# Substitutions in a minibinder against a MIP18 family-like domain-containing protein

Target, MIP18 family-like domain-containing protein: MISEKLILTALKHVLDPEIGINIVDLGLIYEVKVENGDVHIKMTMTTPGCPLHASISKGAEEAVKQLPGVDSVKVDLVWAPPWTPDRLSDWAKKQLGR

Starting binder: DDDERLVNLLESAIDEIEDAVKRNGLSRDEVERFVEEILNSPEVQRAIERFARRRGRRGMKEFFYSILLSTAFDAVDRNQ

The two are predicted to dock like this:
């Protein structure tokens, strides 16, 4: 059974191309749910209406789909609660000069 | 289960990399070498090959290399 840890590690491979920081450190991942080989991810974007949202969510899906023990991946893009800079990891805050 | 074995090997590798960086303060060059040693071990290579053959996928060694390397570089950057 694949773990949430490995899924999150793979998601760190996915970058927001405008910011250059991975989607996990940006705090974009709201939920990772694993039931056997079925993975459900809730994620958001730093900006509502981001034109890159489809590309980023597809990148997340592809990264997780390639992992051992994964049969299916569903990425739900959600807008509530809205993302805030408080969700940035300490490392990400440092990278952005905060 | 071959998938479970590969998951366990990859998770152990991630833990080992993170622990080594924190404990020894490894540079990017040192962690790259460490990741290469883990990935090139016969046990890990064999597990990747079985997984790739079962799933009919190519480039799985390169994919797992990039995941492990990204983990290692993250650990180095965070240790500063």
């Amino acid at each position: 059974m694949i773990s949430e840890k490995l899924i999150l590690t793979a998601l760190k491979h996915v970058l927001d191309p405008e910011i250059g920081i991975n989607i996990v450190d940006l705090g974009l991942i709201y939920e990772v749910k694993v039931e056997n080989g079925d993975v459900h991810i809730k994620m958001t974007m730093t900006t509502p209406g981001c034109p890159l949202h489809a590309s980023i969510s597809k990148g997340a899906e592809e990264a997780v789909k390639q992992l051992p023990g994964v049969d299916s991946v569903k990425v739900d893009l959600v807008w509530a609660p809205p993302w805030t800079p408080d969700r940035l990891s300490d490392w990400a805050k440092k990278q952005l000069g905060r | 289960d071959d998938d479970e074995r590969l998951v366990n090997l990859l998770e152990s590798a991630i833990d080992e990399i993170e622990d080594a960086v924190k404990r020894n303060g490894l540079s990017r060059d040192e962690v790259e070498r460490f990741v290469e040693e883990i990935l090139n071990s016969p046990e890990v290579q064999r597990a990747i090959e079985r997984f790739a053959r079962r799933r009919g996928r190519r480039g799985m060694k390169e994919f797992f290399y990039s995941i492990l390397l990204s983990t290692a570089f993250d650990a180095v950057d965070r240790n500063q």

All structures and binding changes described here were predicted by computation, and none was observed experimentally.

## L6I and R57H

Binder Leu6, in helix 1, packed against target Pro68, and loop residue Arg57 hydrogen-bonded to the backbone of target Lys65. This variant was expected to bind more weakly than the incumbent, the best design so far, and was discarded. Ile6 still met Pro68, but His57 traded the hydrogen bond for packing on target Gln66, and binder Asp3 and Glu11 lost packing contacts. Either substitution could have been responsible.

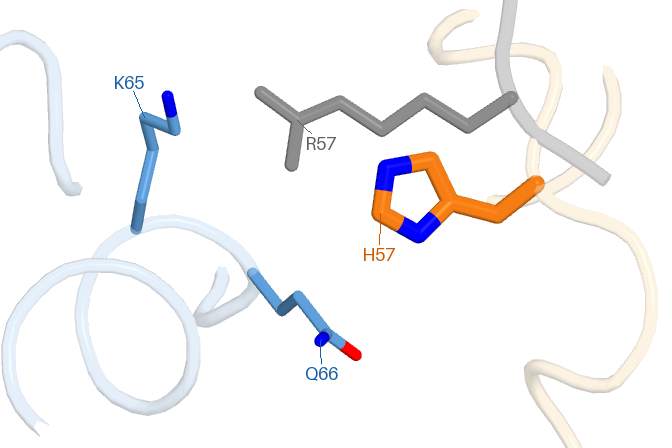
R57H with target Lys65 and Gln66, showing the old side chain in gray, the new in orange and target residues in blue. The close-ups each come from a single predicted structure, whose polar contacts are dashed; the text counts only contacts that most of the models share.

## D3E and E11F

In helix 1, binder Asp3 lay against target Pro68 and Gly69, hydrogen-bonding to the Gly69 backbone, while Glu11 hydrogen-bonded to target Ser3 and touched target Leu6. The computed outcome was negative for binding, and the incumbent stood. Glu3 kept its hydrogen bond but not its packing. Phe11, whose ring cannot replace a carboxylate's hydrogen bond, lay against target Lys5 instead. Both losses may have mattered.

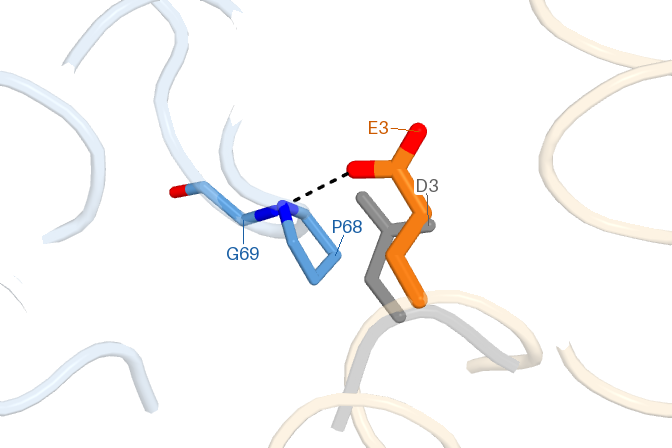
D3E with target Pro68 and Gly69.

## T71L

Binder Thr71, in helix 4, only grazed target Thr9. T71L was predicted to render the binder more potent and was carried forward. Leu71 packed against target Lys5 and Thr9, probably because its longer nonpolar side chain could reach the target helix. Among other shifts, binder Ile67 gained contact with Thr9 and Ser66 a hydrogen bond to target His13, while Arg55 lost its bond to the backbone of target Val70.

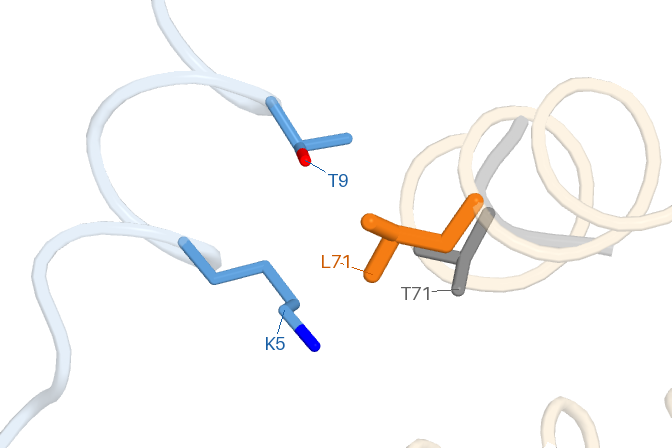
T71L with target Lys5 and Thr9, the old binder superimposed on the new pose.

## F63L

Binder Phe63, in helix 4, rested on target Gln66 and Leu67. With F63L, the target was predicted to find the binder an essentially unchanged partner, and Phe63 was retained. Leu63 touched only Gln66, suggesting that a sizeable hydrophobic side chain could serve here without an aromatic ring.

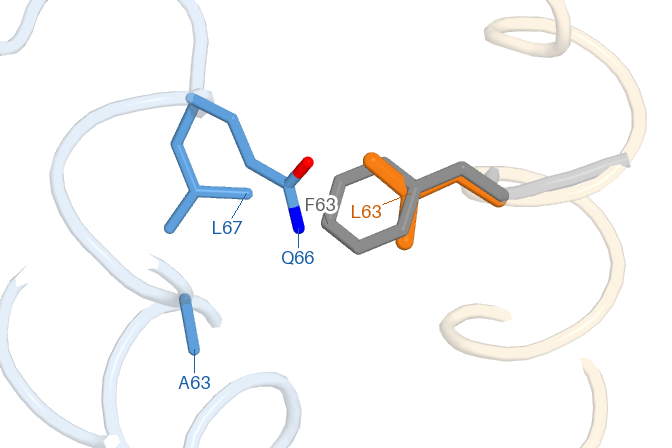
F63L with target Ala63, Gln66 and Leu67.

## D3L

Binder Asp3 still packed against target Pro68 and Gly69 and hydrogen-bonded to the latter's backbone. D3L was flagged for a large predicted affinity loss and was dropped. The variant could not be placed reliably on the target, so its contacts were unknown. Leucine's side chain cannot hydrogen-bond, which may have removed an anchor for helix 1.

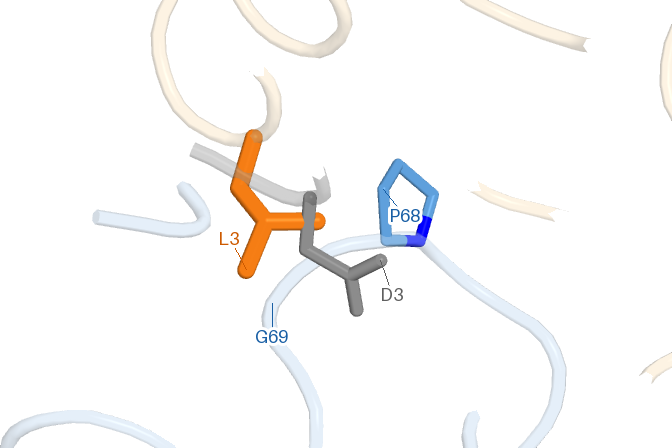
D3L with target Pro68 and Gly69.

## R57M

In the incumbent, binder Arg57 hydrogen-bonded to the backbone of target Lys65 and Gln66 and packed against Gln66. When R57M was modeled, the complex was stabilized, and the variant became the incumbent. Met57 kept only the packing. Binder Arg55 regained its bond to target Val70, while Ser66 lost its bond to target His13. A flexible, neutral side chain may have covered Gln66 while letting nearby Arg55 settle.

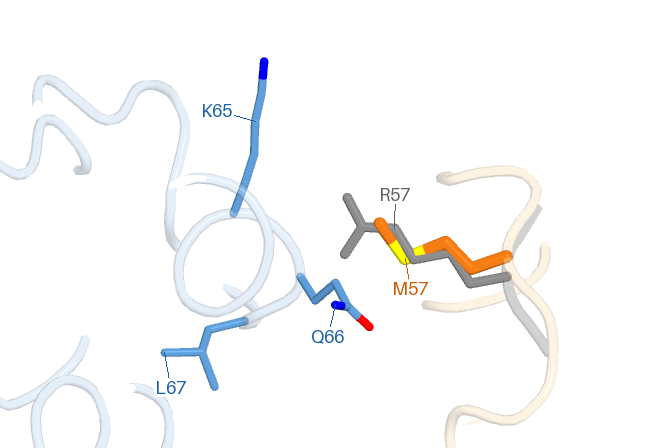
R57M with target Lys65, Gln66 and Leu67.

## F51V and I67L

Binder Phe51, in helix 3, contacted target Pro68, and Ile67, in helix 4, contacted target Thr9 and Ala10. Expected binding fell below the incumbent's, and the pair was set aside. Leu67 kept the same partners, whereas Val51 scarcely reached Pro68. Lost cover over the proline was a plausible cause, although contacts also shifted along helix 1 and binder Leu71 left target Lys5.

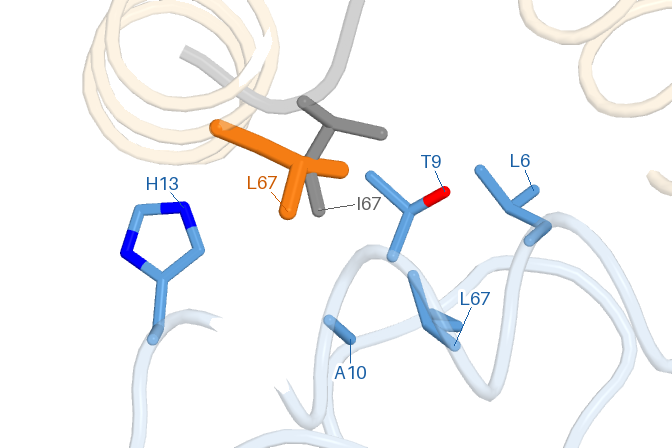
I67L with target Leu6, Thr9, Ala10, His13 and Leu67.

## D3N and E11D

Binder Asp3 engaged target Pro68 and the Gly69 backbone, and Glu11 hydrogen-bonded to both the side chain and backbone of target Ser3. The computed outcome was strongly negative for binding, and neither substitution was kept. Asn3 only brushed Pro68 and Gly69, and the shorter Asp11 lost the backbone bond to Ser3. Charge at position 3, reach at position 11, or both may have been needed.

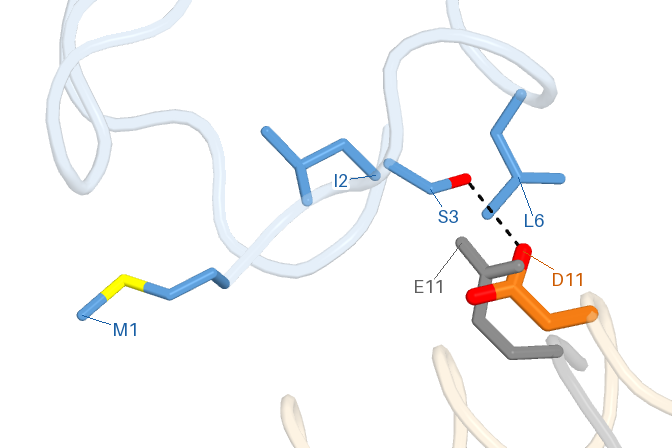
E11D with target Met1, Ile2, Ser3 and Leu6.

## I67L and S70T

In helix 4, binder Ile67 lay on target Thr9 and Ala10, and Ser70 hydrogen-bonded to target His13 in the incumbent's model. Together, the substitutions were predicted to make the binder more potent, and both were adopted. Leu67 additionally reached target Leu6. Thr70 preserved the hydrogen bond and added packing on target Thr9 and Lys12, presumably through its extra methyl group. Fuller coverage of the target helix probably helped, though neither substitution was tested alone.

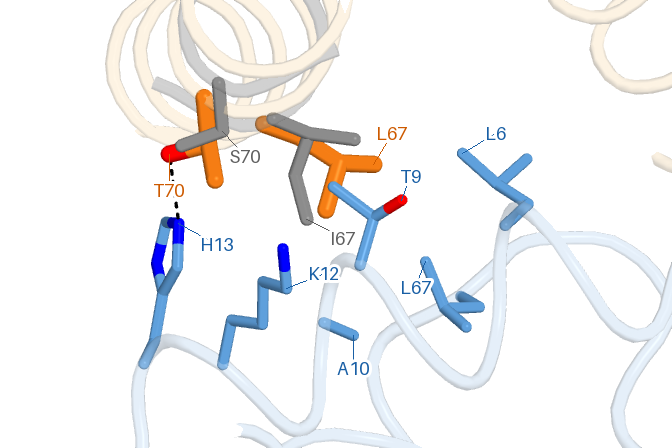
I67L and S70T with target Leu6, Thr9, Ala10, Lys12, His13 and Leu67.

## D1S

Binder Asp1, at the N-terminus, had no persistent target contact. With D1S, the target was expected to find the binder about as tight a partner as before, and the incumbent remained. Ser1 likewise made no lasting contact, consistent with a position outside the interface.

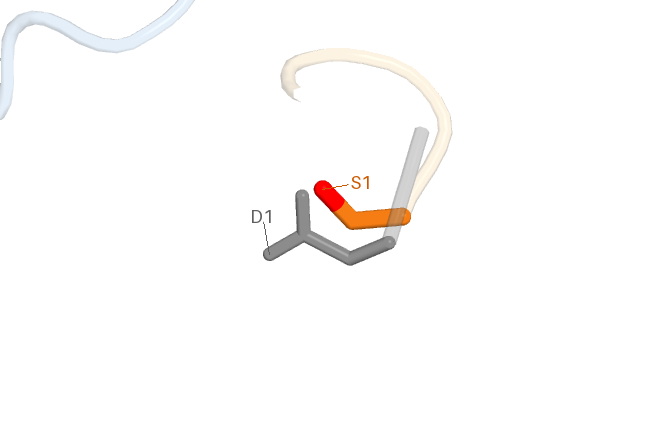
D1S, with no target residue near enough to be drawn.

## V7I

Binder Val7, in helix 1, packed against target Ile2 and Pro68. V7I was flagged for a predicted affinity gain and was carried forward. Ile7 kept both partners, and its added carbon may have filled the space between them better. Elsewhere, binder Leu71 gained packing on target Thr9, Leu10 left target Leu6, and Glu11 lost its bond to the target Ser3 backbone.

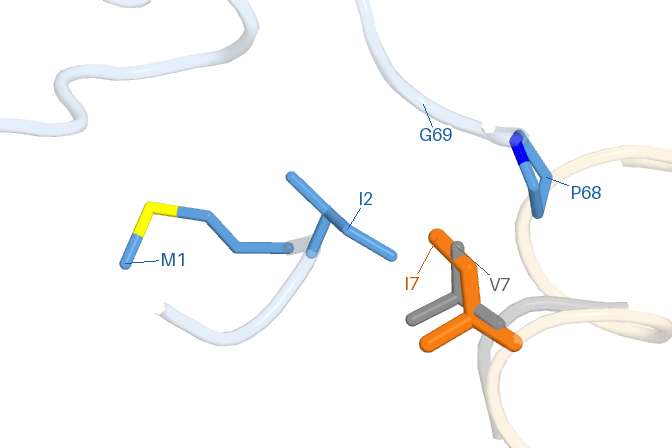
V7I with target Met1, Ile2, Pro68 and Gly69.

## L67F

Binder Leu67 sat against target Leu6, Thr9, Ala10 and Leu67. Modeling L67F destabilized the complex, so leucine stayed. Phe67 touched the same residues, but binder Thr70 lost its packing on Thr9 and Leu71 its packing on target Lys5. The bulkier ring may have displaced helix 4, a cost apparently not offset by a new backbone hydrogen bond between binder Ser66 and target His13.

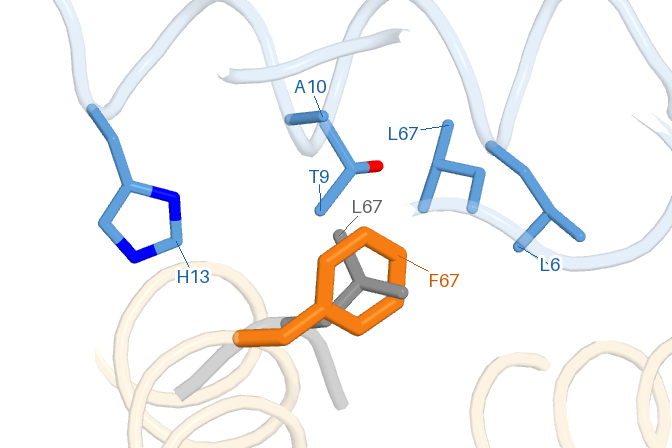
L67F with target Leu6, Thr9, Ala10, His13 and Leu67.

## F63S and D74Q

In helix 4, binder Phe63 covered target Gln66 and Leu67, and Asp74 formed a salt bridge with target Lys12. This variant was expected to bind far more weakly than the incumbent and was discarded. Ser63 hardly reached Gln66, and neutral Gln74 merely packed against Lys12. Unlike the tolerated leucine, serine offered little hydrophobic surface at position 63, but the lost salt bridge could also have contributed.

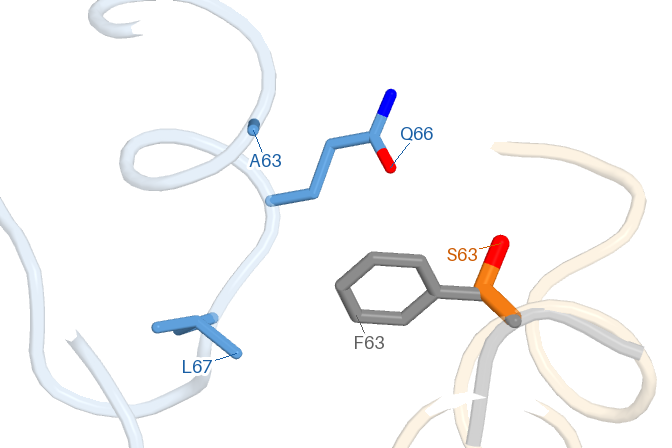
F63S with target Ala63, Gln66 and Leu67.

## S66K and A72L

In helix 4, binder Ser66 hydrogen-bonded to target His13 in the incumbent's model, while Ala72 had no persistent target contact. The computed outcome was positive for binding, and both substitutions were adopted. Lys66 only skimmed His13, Leu72 remained clear of the target, and binder Ile14 lost contact with target Leu6. These contacts did not explain the gain.

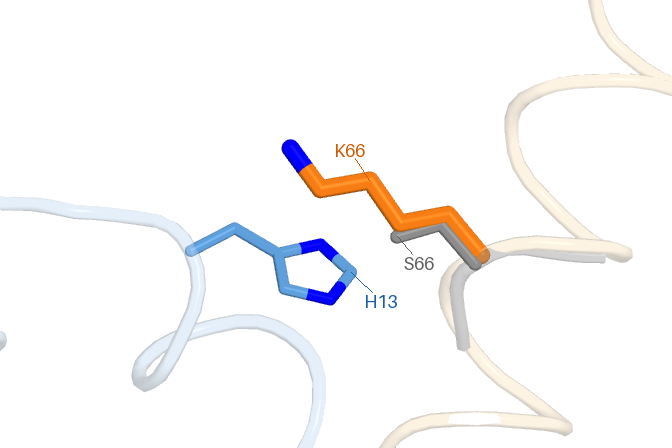
S66K with target His13.

## R55K and G59E

Binder Arg55, in helix 3, hydrogen-bonded to the backbone of target Val70, and loop residue Gly59 made no lasting target contact. The pair was predicted to render the binder much less potent and was dropped. Lys55 lost the bond and only grazed target Gln66, Glu59 found no steady partner, and binder Met57 left Gln66. Lysine may have lacked arginine's reach, or replacing the flexible glycine may have distorted the loop.

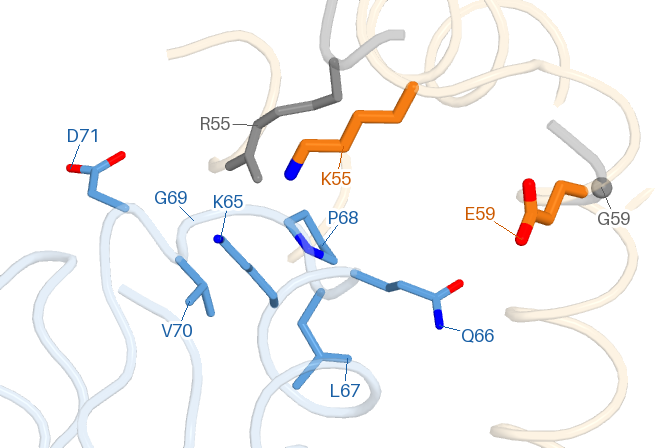
R55K and G59E with target Lys65, Gln66, Leu67, Pro68, Gly69, Val70 and Asp71.

## L6P

Binder Leu6 packed against target Pro68. With L6P, the target was predicted to find the binder a far looser partner, and leucine was retained. Pro6 still touched Pro68, but binder Ile7 lost contact with target Met1, and Phe51 with target Leu67. Proline lacks a backbone amide hydrogen and probably distorted helix 1.

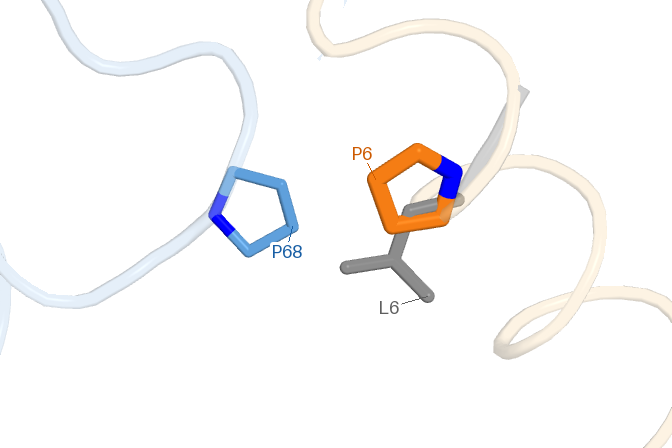
L6P with target Pro68.

## Final design and target preferences

The best design combined V7I, R57M, S66K, I67L, S70T, T71L and A72L. Its interface was modeled with confidence, and its predicted binding far exceeded that of the starting binder.

Final binder: DDDERLINLLESAIDEIEDAVKRNGLSRDEVERFVEEILNSPEVQRAIERFARRRGMRGMKEFFYKLLLTLLFDAVDRNQ

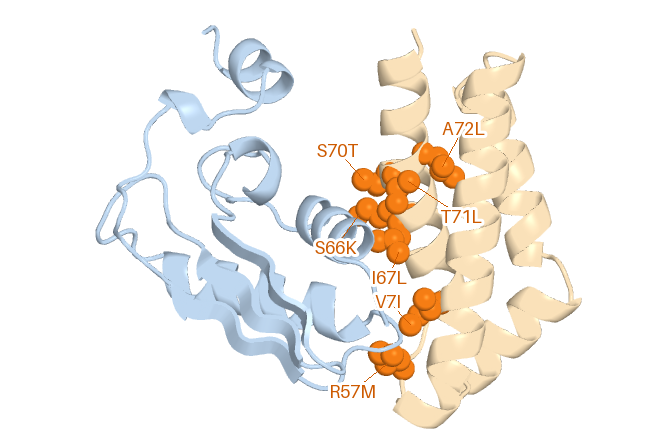
The final complex, with the target in pale blue, the binder in pale orange and side chains that differ from the start as orange spheres.

The predictions favored hydrophobic cover over target Gln66, Leu67 and Pro68, supplied by binder Leu6, Ile7, Phe51, Met57, Met60, Phe64 and either phenylalanine or leucine at position 63. Along the target helix from Lys5 to His13, they favored leucine at binder positions 67 and 71, with Thr70 both packing and hydrogen-bonding. Polar anchors completed the modeled interface: binder Asp3 to the target Gly69 backbone, Glu11 to target Ser3, and Arg55 to the target Val70 backbone.

The predictions disfavored leucine at binder position 3, proline at 6 and phenylalanine at 67. They also argued against small side chains at 51 and 63, other replacements of Asp3, and changes to Glu11 or Arg55, although that evidence came only from paired substitutions.